# Binding a strand edge on 4-hydroxybenzoyl-CoA thioesterase

An exposed β-strand poses an awkward chemical problem. Its backbone amides and carbonyls can already hydrogen-bond to water, so a binder must replace those bonds with good geometry while also accommodating the side chains on either face. On 4-hydroxybenzoyl-CoA thioesterase from Cellulomonas, the strand in question runs from Val85 to Phe92 and mixes greasy and charged residues. It is flanked by helical Asn52 and Leu56, and by a helix and loop spanning Trp176 to Leu182.

Target sequence: MNRYLRLLLVWLRARRSSHTPSAPTPGSPLGEYRTTLRVMPNDLDLLRHVNNGSYLTLLDIGRVDMTLRSGAQSALDARGWFPVVVGESIRFRRSMTLWERFTIVTRVLGWDERVIYLDQRFERTGRDGAVEVVAEAWVVARFLARSGGTVPSPEVAELFGLDPVSPPLPEAVVTWSRALDLAHRAV

Starting binder, a 65-residue minibinder: SYYDSDKYKLVEDLVYDEDTDEYDVSFELIDRKTGEVVHMLRKIVPRDEVNDFLKKVYDYVRKNQ

A model of the two together, with the target as the first chain:
């Protein structure tokens, strides 16, 4: 199946099976958004594991779902603002198999002037009923304007109904971002 | 640009986009015993910065493995 067609179809299903987002906290100012899906044949490689490119696409779906459910999408469209991922990291803990149900949990961590940091994870219910983390991701994104240029992160935050001043980012995220030069330099 | 470990293998992949003059850089850290990817990193990097970024990733992996 075409990757873009899959994104649209999954988004339509996610709307109908969406969970109420969790309440905001200082470490999660927009709350947590949950997107429940099943592993489809297109997600698998020849070794019957979810391939790494599919994980990236699934993370995209989680962020799109969050933007739509947060109510920010129409305001973003009106301004011609759109997100791009500038860097991301995934830690894989367990494999997922065909038809397995899983949930993508998406939350904003905070921002600096030019980029927004997100935490995303893949969860499933284990045999004992406990929640298992299958994979964990940090994502660094920015918003561009179709008219040109990068939109300052505080302006994006305001469209999502957030204070333009970022909450403190977790120390581990800051250290990771600096070590790999993920934050955009002021020029 | 060098990483060697008995437990892990680091695989780099570079895809150049001539329209933007940027590389889509990805790294996979693979467990040698199982053959499974345990960690993945991806960044879009301007061509003139790519060598510096590659060095940062190798340094980062050495410190944090």
């Amino acid at each position: 199946m075409n990757r873009y067609l899959r994104l649209l179809l999954v988004w339509l299903r996610a709307r109908r099976s969406s969970h109420t987002p969790s309440a905001p906290t200082p470490g999660s100012p927009l709350g947590e958004y949950r997107t429940t899906l099943r592993v489809m044949p297109n997600d698998l490689d020849l070794l019957r594991h979810v391939n790494n490119g599919s994980y990236l696409t699934l993370l995209d779906i989680g962020r799109v779902d969050m933007t739509l459910r947060s109510g920010a999408q129409s305001a973003l469209d009106a301004r011609g603002w759109f997100p791009v991922v500038v860097g991301e990291s995934i830690r894989f803990r367990r494999s997922m198999t065909l038809w397995e149900r899983f949930t993508i949990v998406t939350r904003v961590l905070g921002w600096d002037e030019r980029v927004i940091y997100l935490d995303q994870r893949f969860e499933r219910t284990g045999r004992d009923g406990a929640v298992e983390v299958v994979a964990e991701a940090w994502v660094v994104a920015r918003f561009l304007a179709r008219s040109g240029g990068t939109v300052p992160s505080p302006e994006v935050a305001e469209l999502f109904g957030l204070d333009p001043v970022s909450p403190p980012l977790p120390e581990a995220v800051v250290t990771w971002s600096r070590a790999l030069d993920l934050a955009h330099r002021a020029v | 640009s060098y990483y060697d470990s008995d437990k892990y293998k680091l695989v780099e992949d570079l895809v150049y986009d001539e329209d933007t003059d940027e590389y889509d850089v990805s790294f996979e850290l693979i467990d040698r015993k199982t053959g499974e990817v345990v960690h993945m990193l991806r960044k879009i990097v301007p061509r003139d910065e790519v060598n510096d970024f590659l060095k940062k990733v190798y340094d980062y992996v050495r410190k944090n493995q």

All structures and outcomes here come from model predictions, and none from experiment.

In the starting complex, the binder's third strand lies along the target's strand. Binder Val38, Met40, Arg42 and Ile44 make backbone hydrogen bonds to target Phe92, Ile90, Glu88 and Val86, respectively. The binder's helix brings Phe53, Lys56 and Tyr60 against the target's Ala179 to Asp181 stretch. Mutations always refer to the binder, and each variant is built on and compared with the incumbent, the best design so far.

## The pairing strand and the loop before it

Per the model, V37G probably has little effect on affinity for the target. Binder Val37 sits in the loop leading into the third strand and leans against target Phe92. Glycine has no side chain to offer, and only grazes target Phe92 and Asn52. The valine contact therefore seems to contribute little, and the starting design remains the incumbent.

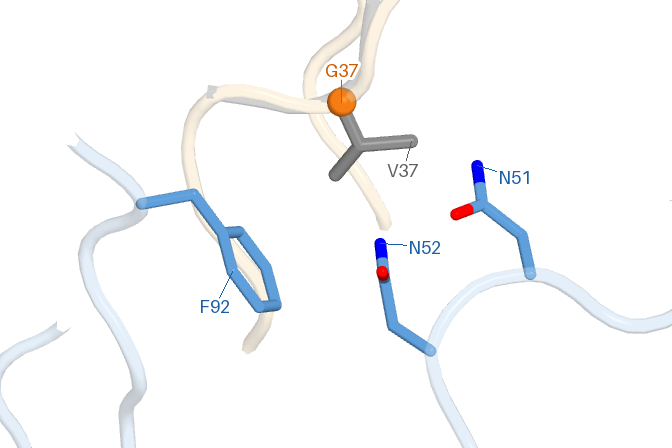
V37G near target Asn51, Asn52 and Phe92, with the old side chain in gray, the new one in orange and target residues in blue. In every panel, a dashed line is a polar contact in that particular model; the description keeps to bonds found in a majority of the models.

Introducing V37I and R42W together is expected to lower binding sharply. The model cannot place this variant on the target with confidence, so there are no new contacts to interpret. In the incumbent, binder Val37 touches target Phe92, while binder Arg42 lies against target Glu88 and forms both a salt bridge and a backbone hydrogen bond with it. Tryptophan is bulky and cannot pair charges with a carboxylate, which makes R42W the likelier culprit, although neither mutation is tested alone. Both are discarded.

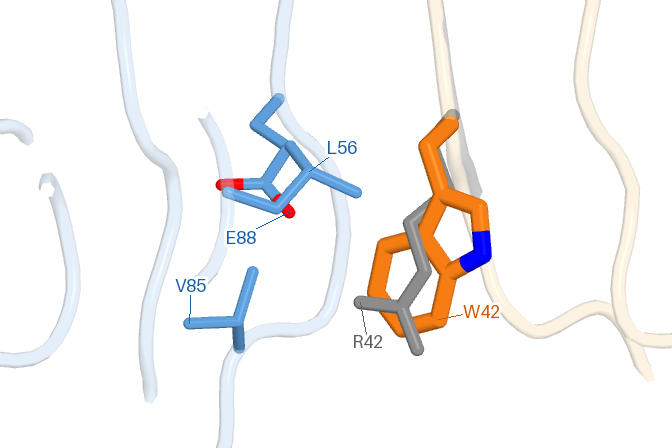
R42W with target Leu56, Val85 and Glu88, shown with the variant overlaid on the earlier design's pose.

V38Y, compared with the incumbent, is predicted to reduce affinity. Binder residue 38 begins the third strand, and its backbone hydrogen bond to target Phe92 is present with either valine or tyrosine. The contacts thus leave the loss unexplained. One possibility is that a compact, β-branched side chain suits the local fold better than a large ring. Val38 stays.

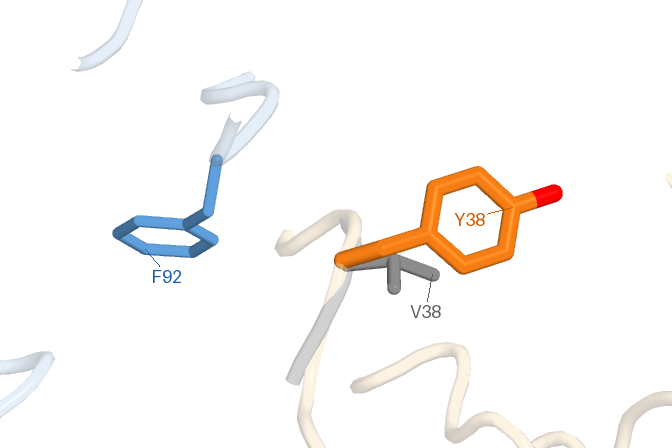
V38Y beside target Phe92.

The modelled effect of M40W is a large drop in target engagement. Binder Met40 nestles among target Asn52, Leu56, Ile90 and Phe92, and its backbone bonds to Ile90. Tryptophan keeps all of these contacts and also reaches target Glu88. A flexible methionine can follow the contours of such a mostly nonpolar patch, whereas a rigid indole may crowd it. Touching more of the target is no guarantee of fitting it, and Met40 is retained.

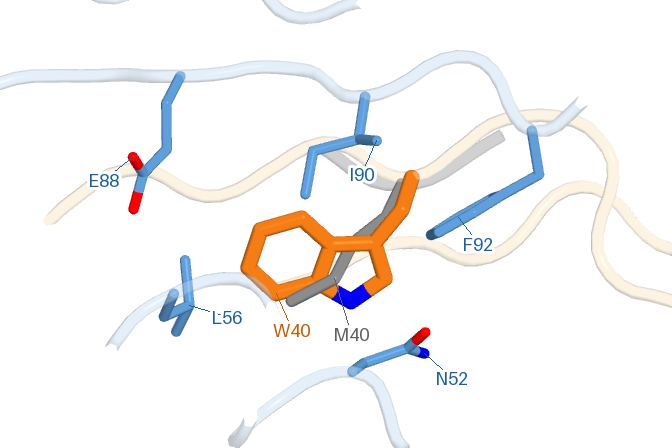
M40W among target Asn52, Leu56, Glu88, Ile90 and Phe92.

## The N-terminus, second strand and helix

Following Y2G and S26I, the complex is predicted to be more stable. Binder residue 2, in the N-terminal loop, makes no lasting contact with the target as either tyrosine or glycine. On the second strand, binder Ser26 also lacks one, but Ile26 just reaches target Leu56. Isoleucine may extend the nonpolar surface there, and its β-branching favors strand geometry. The contact is faint, however, and the mutations arrive together, so neither can claim the gain. Both are carried forward in the new incumbent.

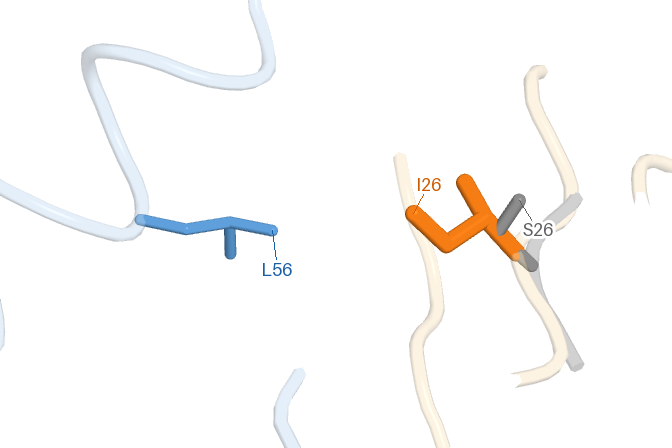
S26I near target Leu56.

Per the model, E49D probably leaves affinity much as it is. Binder Glu49, in the helix, brushes target Ala186. Aspartate keeps the negative charge on a shorter side chain and no longer holds that contact. Such a glancing touch appears dispensable, and the incumbent stands.

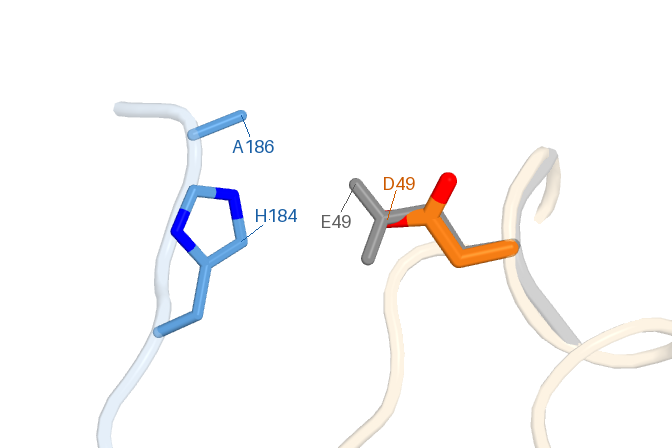
E49D near target His184 and Ala186.

## The middle of the pairing strand

Introducing H39L is expected to raise binding substantially. Binder residue 39 lies on the third strand against target Arg91, and does so as either histidine or leucine. In the variant, binder Leu41 also gains contact with target Ser89.

Why might leucine suit an arginine neighbor? Arginine carries its charge at the tip of a hydrocarbon stem, and leucine may cover that stem better than a polar imidazole does. The added contact at position 41 hints that the strands also settle together more snugly. These explanations are inferences, but the predicted gain belongs to this single mutation, which joins the incumbent.

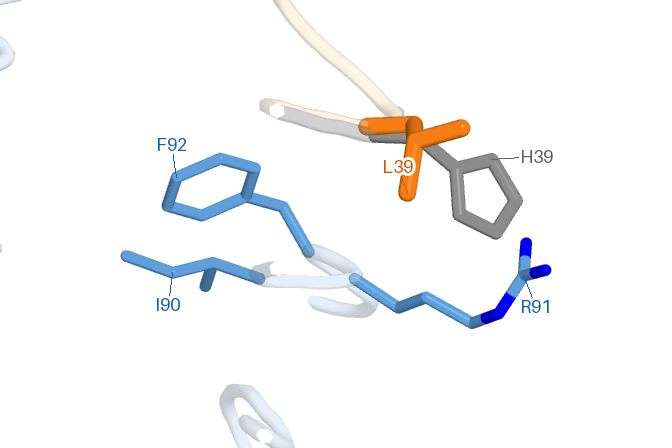
H39L alongside target Ile90, Arg91 and Phe92.

L41A, compared with the incumbent, is predicted to reduce affinity severely. Binder Leu41 shares a face of the strand with Leu39 and rests against target Ser89; in the starting design it contacts target Leu180. Alanine still touches Ser89, but binder Arg42 loses the contact it has with target Leu56 in the incumbent. Trimming leucine to a methyl group plausibly leaves a gap and loosens the neighboring part of the strand. Leu41 is kept.

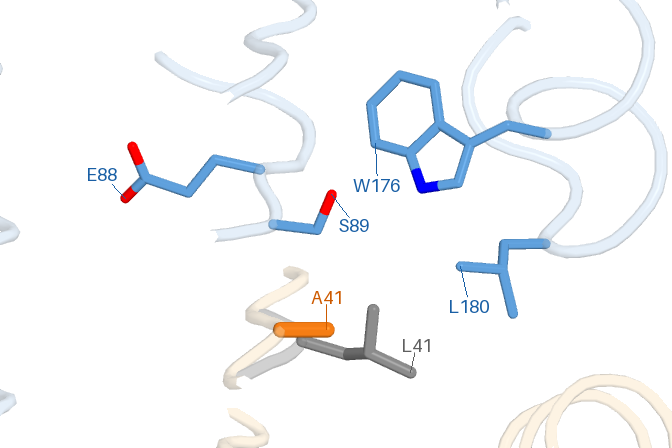
L41A with target Glu88, Ser89, Trp176 and Leu180.

## The flanks near target Asn52 and Asp181

The modelled effect of E28N with N51D is target engagement comparable to the incumbent's. Binder Glu28, on the second strand, hydrogen-bonds to target Asn52. Asparagine instead lies against target Val50 and hydrogen-bonds to its backbone, so one polar link may be standing in for another. Binder residue 51, in the helix, has no sustained contact in either form. Neither mutation is adopted.

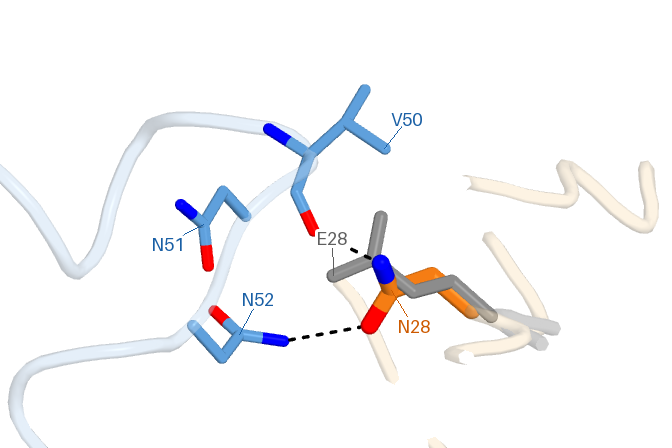
E28N near target Val50, Asn51 and Asn52.

Following E28V and K43I, the complex is predicted to be far less stable. Valine at binder position 28 gives up the hydrogen bond to target Asn52 and finds no replacement. In the incumbent, binder Lys43 reaches from the third strand to hydrogen-bond with the backbone of target Leu180 and Asp181, and lies against Leu182. Isoleucine offers only nonpolar contact with Leu180. The binder also shifts on the target, separating its Lys56 from target Asp181 and its Tyr60 from target Ala179.

A lysine amine is well suited to the backbone carbonyls exposed where a helix ends, so Lys43 may act as an anchor. Yet both mutations remove side-chain hydrogen bonds, and their shares of the loss cannot be separated. Both are dropped.

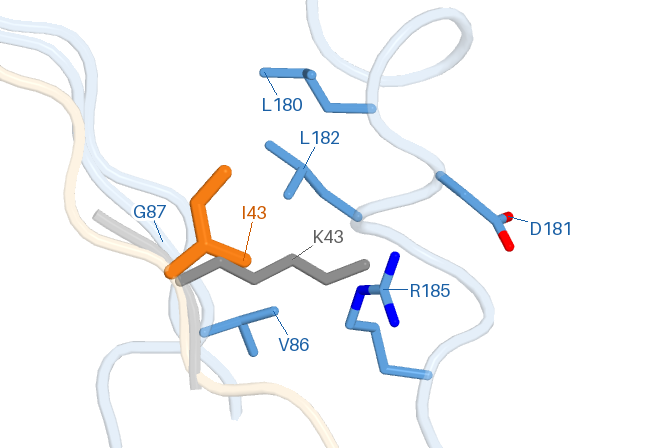
K43I with target Val86, Gly87, Leu180, Asp181, Leu182 and Arg185.

## The binder's loops, first two strands and helix

Per the model, S5T with F27N probably makes little difference to affinity. Binder residue 5 is in the N-terminal loop and residue 27 is on the second strand, and neither engages the target steadily before or after mutation. Binder Lys56 picks up a contact with target Leu180, with no evident benefit. Even exchanging an aromatic ring for a small amide is tolerated in this pair, but the incumbent is unchanged.

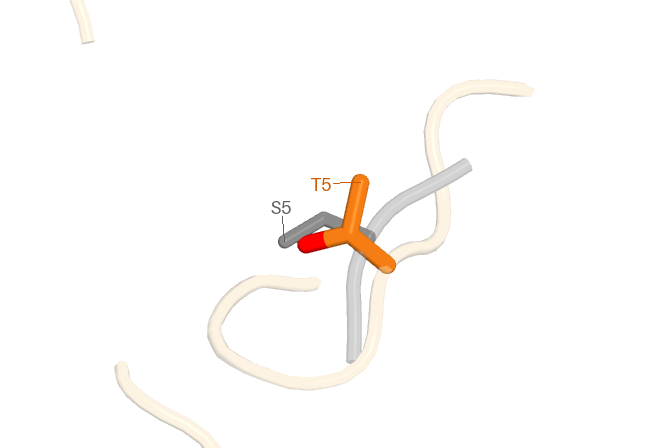
S5T, with no target residue close enough to be drawn.

Introducing E12D is expected to leave binding intact. Binder residue 12 belongs to the first strand and has no persistent target partner with either side chain. Shortening an acid away from the interface presumably changes little that the target encounters. Glu12 stays.

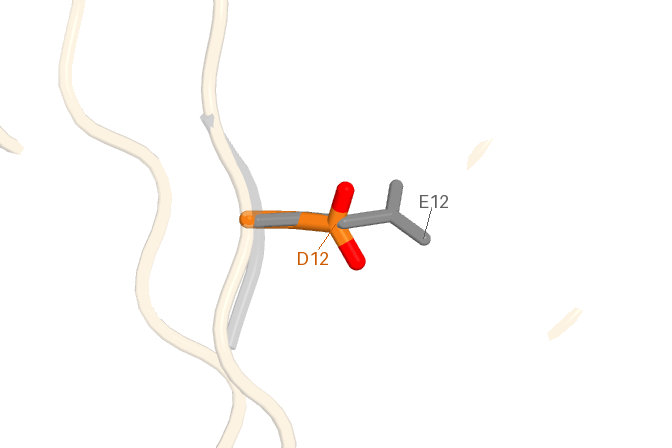
E12D, with no target residue within drawing range.

N51D alone, compared with the incumbent, is predicted to preserve affinity. This position in the binder's helix stays clear of the target as either amide or acid. The result also suggests that N51D was not masking a substantial effect of E28N in their earlier pairing. The mutation is not carried forward.

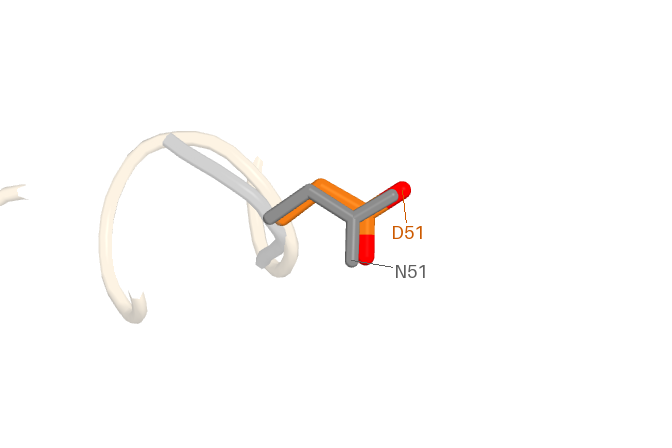
N51D in the binder, with no target residue near enough to show.

The modelled effect of V37N with K56R is essentially unchanged target engagement. Binder Asn37 rests against target Phe92 as valine does, which agrees with the tolerance seen for glycine. In the helix, binder Lys56 contacts target Asp181. Arginine keeps that contact, adds target Leu180 and hydrogen-bonds to the backbone of target Arg178 and Ala179. Meanwhile, binder Asp52 comes close to target Asp181, and repulsion between these acids may offset the new bonds. The incumbent holds.

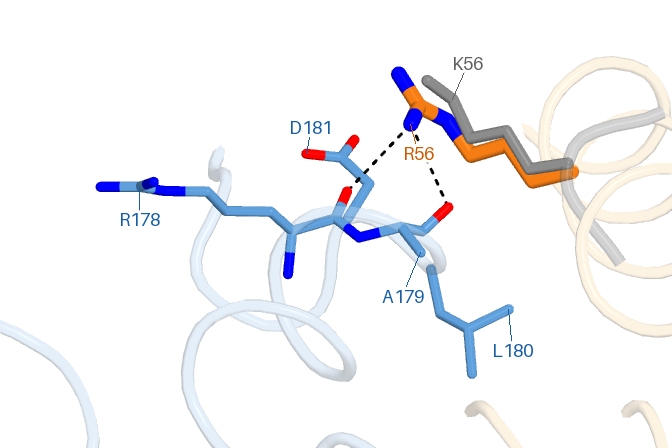
K56R beside target Arg178, Ala179, Leu180 and Asp181.

Following D4N, the complex is predicted to be about equally stable. The mutation removes a negative charge from the binder's N-terminal loop, where neither aspartate nor asparagine keeps in touch with the target. That charge seems unimportant for recognition, and Asp4 remains.

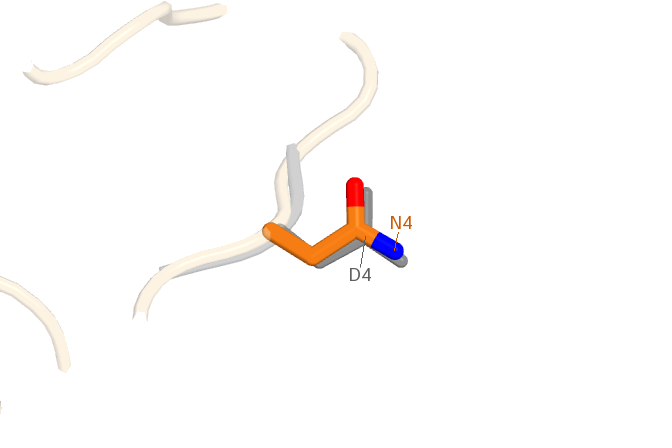
D4N, with no target residue nearby to display.

## The position opposite target Arg91

Per the model, L39P probably lowers affinity drastically. Binder Leu39 lies against target Arg91, whereas the proline variant has no reliably modelled placement on the target. Proline lacks a backbone amide hydrogen, and its ring restricts the backbone's angles. Set between binder Val38 and Met40, which both hydrogen-bond to the target, it likely distorts the pairing strand. Histidine and leucine can both support that strand, so nonpolar character appears useful here only if the backbone geometry survives. Leu39 is retained.

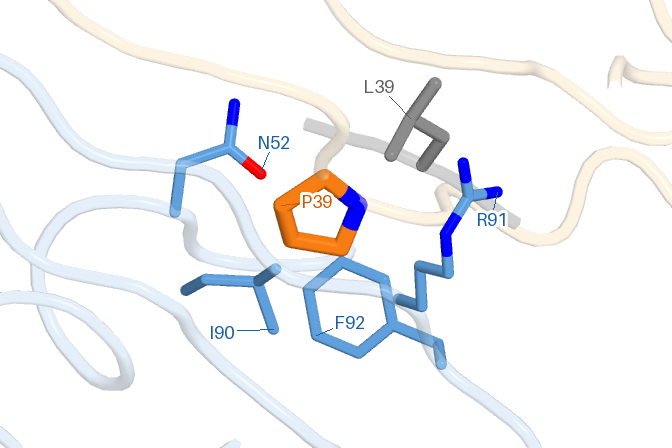
L39P with target Asn52, Ile90, Arg91 and Phe92, shown with the variant overlaid on the earlier design's pose.

## The interface as a whole

The best design overall carries Y2G, S26I and H39L. It is predicted to bind far better than the starting design, and its interface is modelled with confidence.

Final sequence: SGYDSDKYKLVEDLVYDEDTDEYDVIFELIDRKTGEVVLMLRKIVPRDEVNDFLKKVYDYVRKNQ

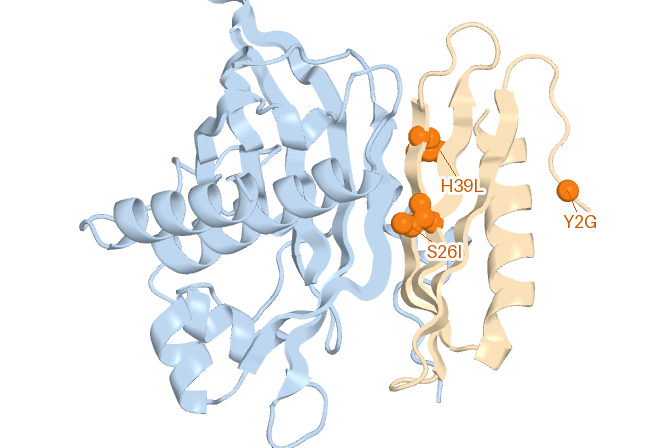
The whole final complex, with the target in pale blue, the binder in pale orange and the side chains that differ from the start as orange spheres.

The predictions favor an uninterrupted binder strand, with positions 38, 40, 42 and 44 bonded to the backbone of target Phe92, Ile90, Glu88 and Val86. Along it, they prefer compact valine at 38, leucine at 39 against target Arg91, flexible methionine at 40 among target Leu56, Ile90 and Phe92, and a full-sized leucine at 41 beside target Ser89.

Evidence from paired mutations supports, less firmly, arginine at 42 for target Glu88, lysine at 43 for the backbone of target Leu180 and Asp181, and a hydrogen-bonding side chain at 28. Isoleucine at 26, near target Leu56, is favored in company with glycine at 2. In the binder's helix, Phe53 and Tyr60 cover target Leu180, although neither is varied, and position 56 appears to accept lysine or arginine beside target Asp181. Position 37 tolerates glycine or asparagine, and the changes tried at 4, 5, 12, 27, 49 and 51 matter little.

The predictions argue against large aromatic rings at 38 and 40, and probably at 42. They also disfavor shrinking 41 to alanine, making 28 and 43 nonpolar together, and placing proline at 39 within the pairing strand.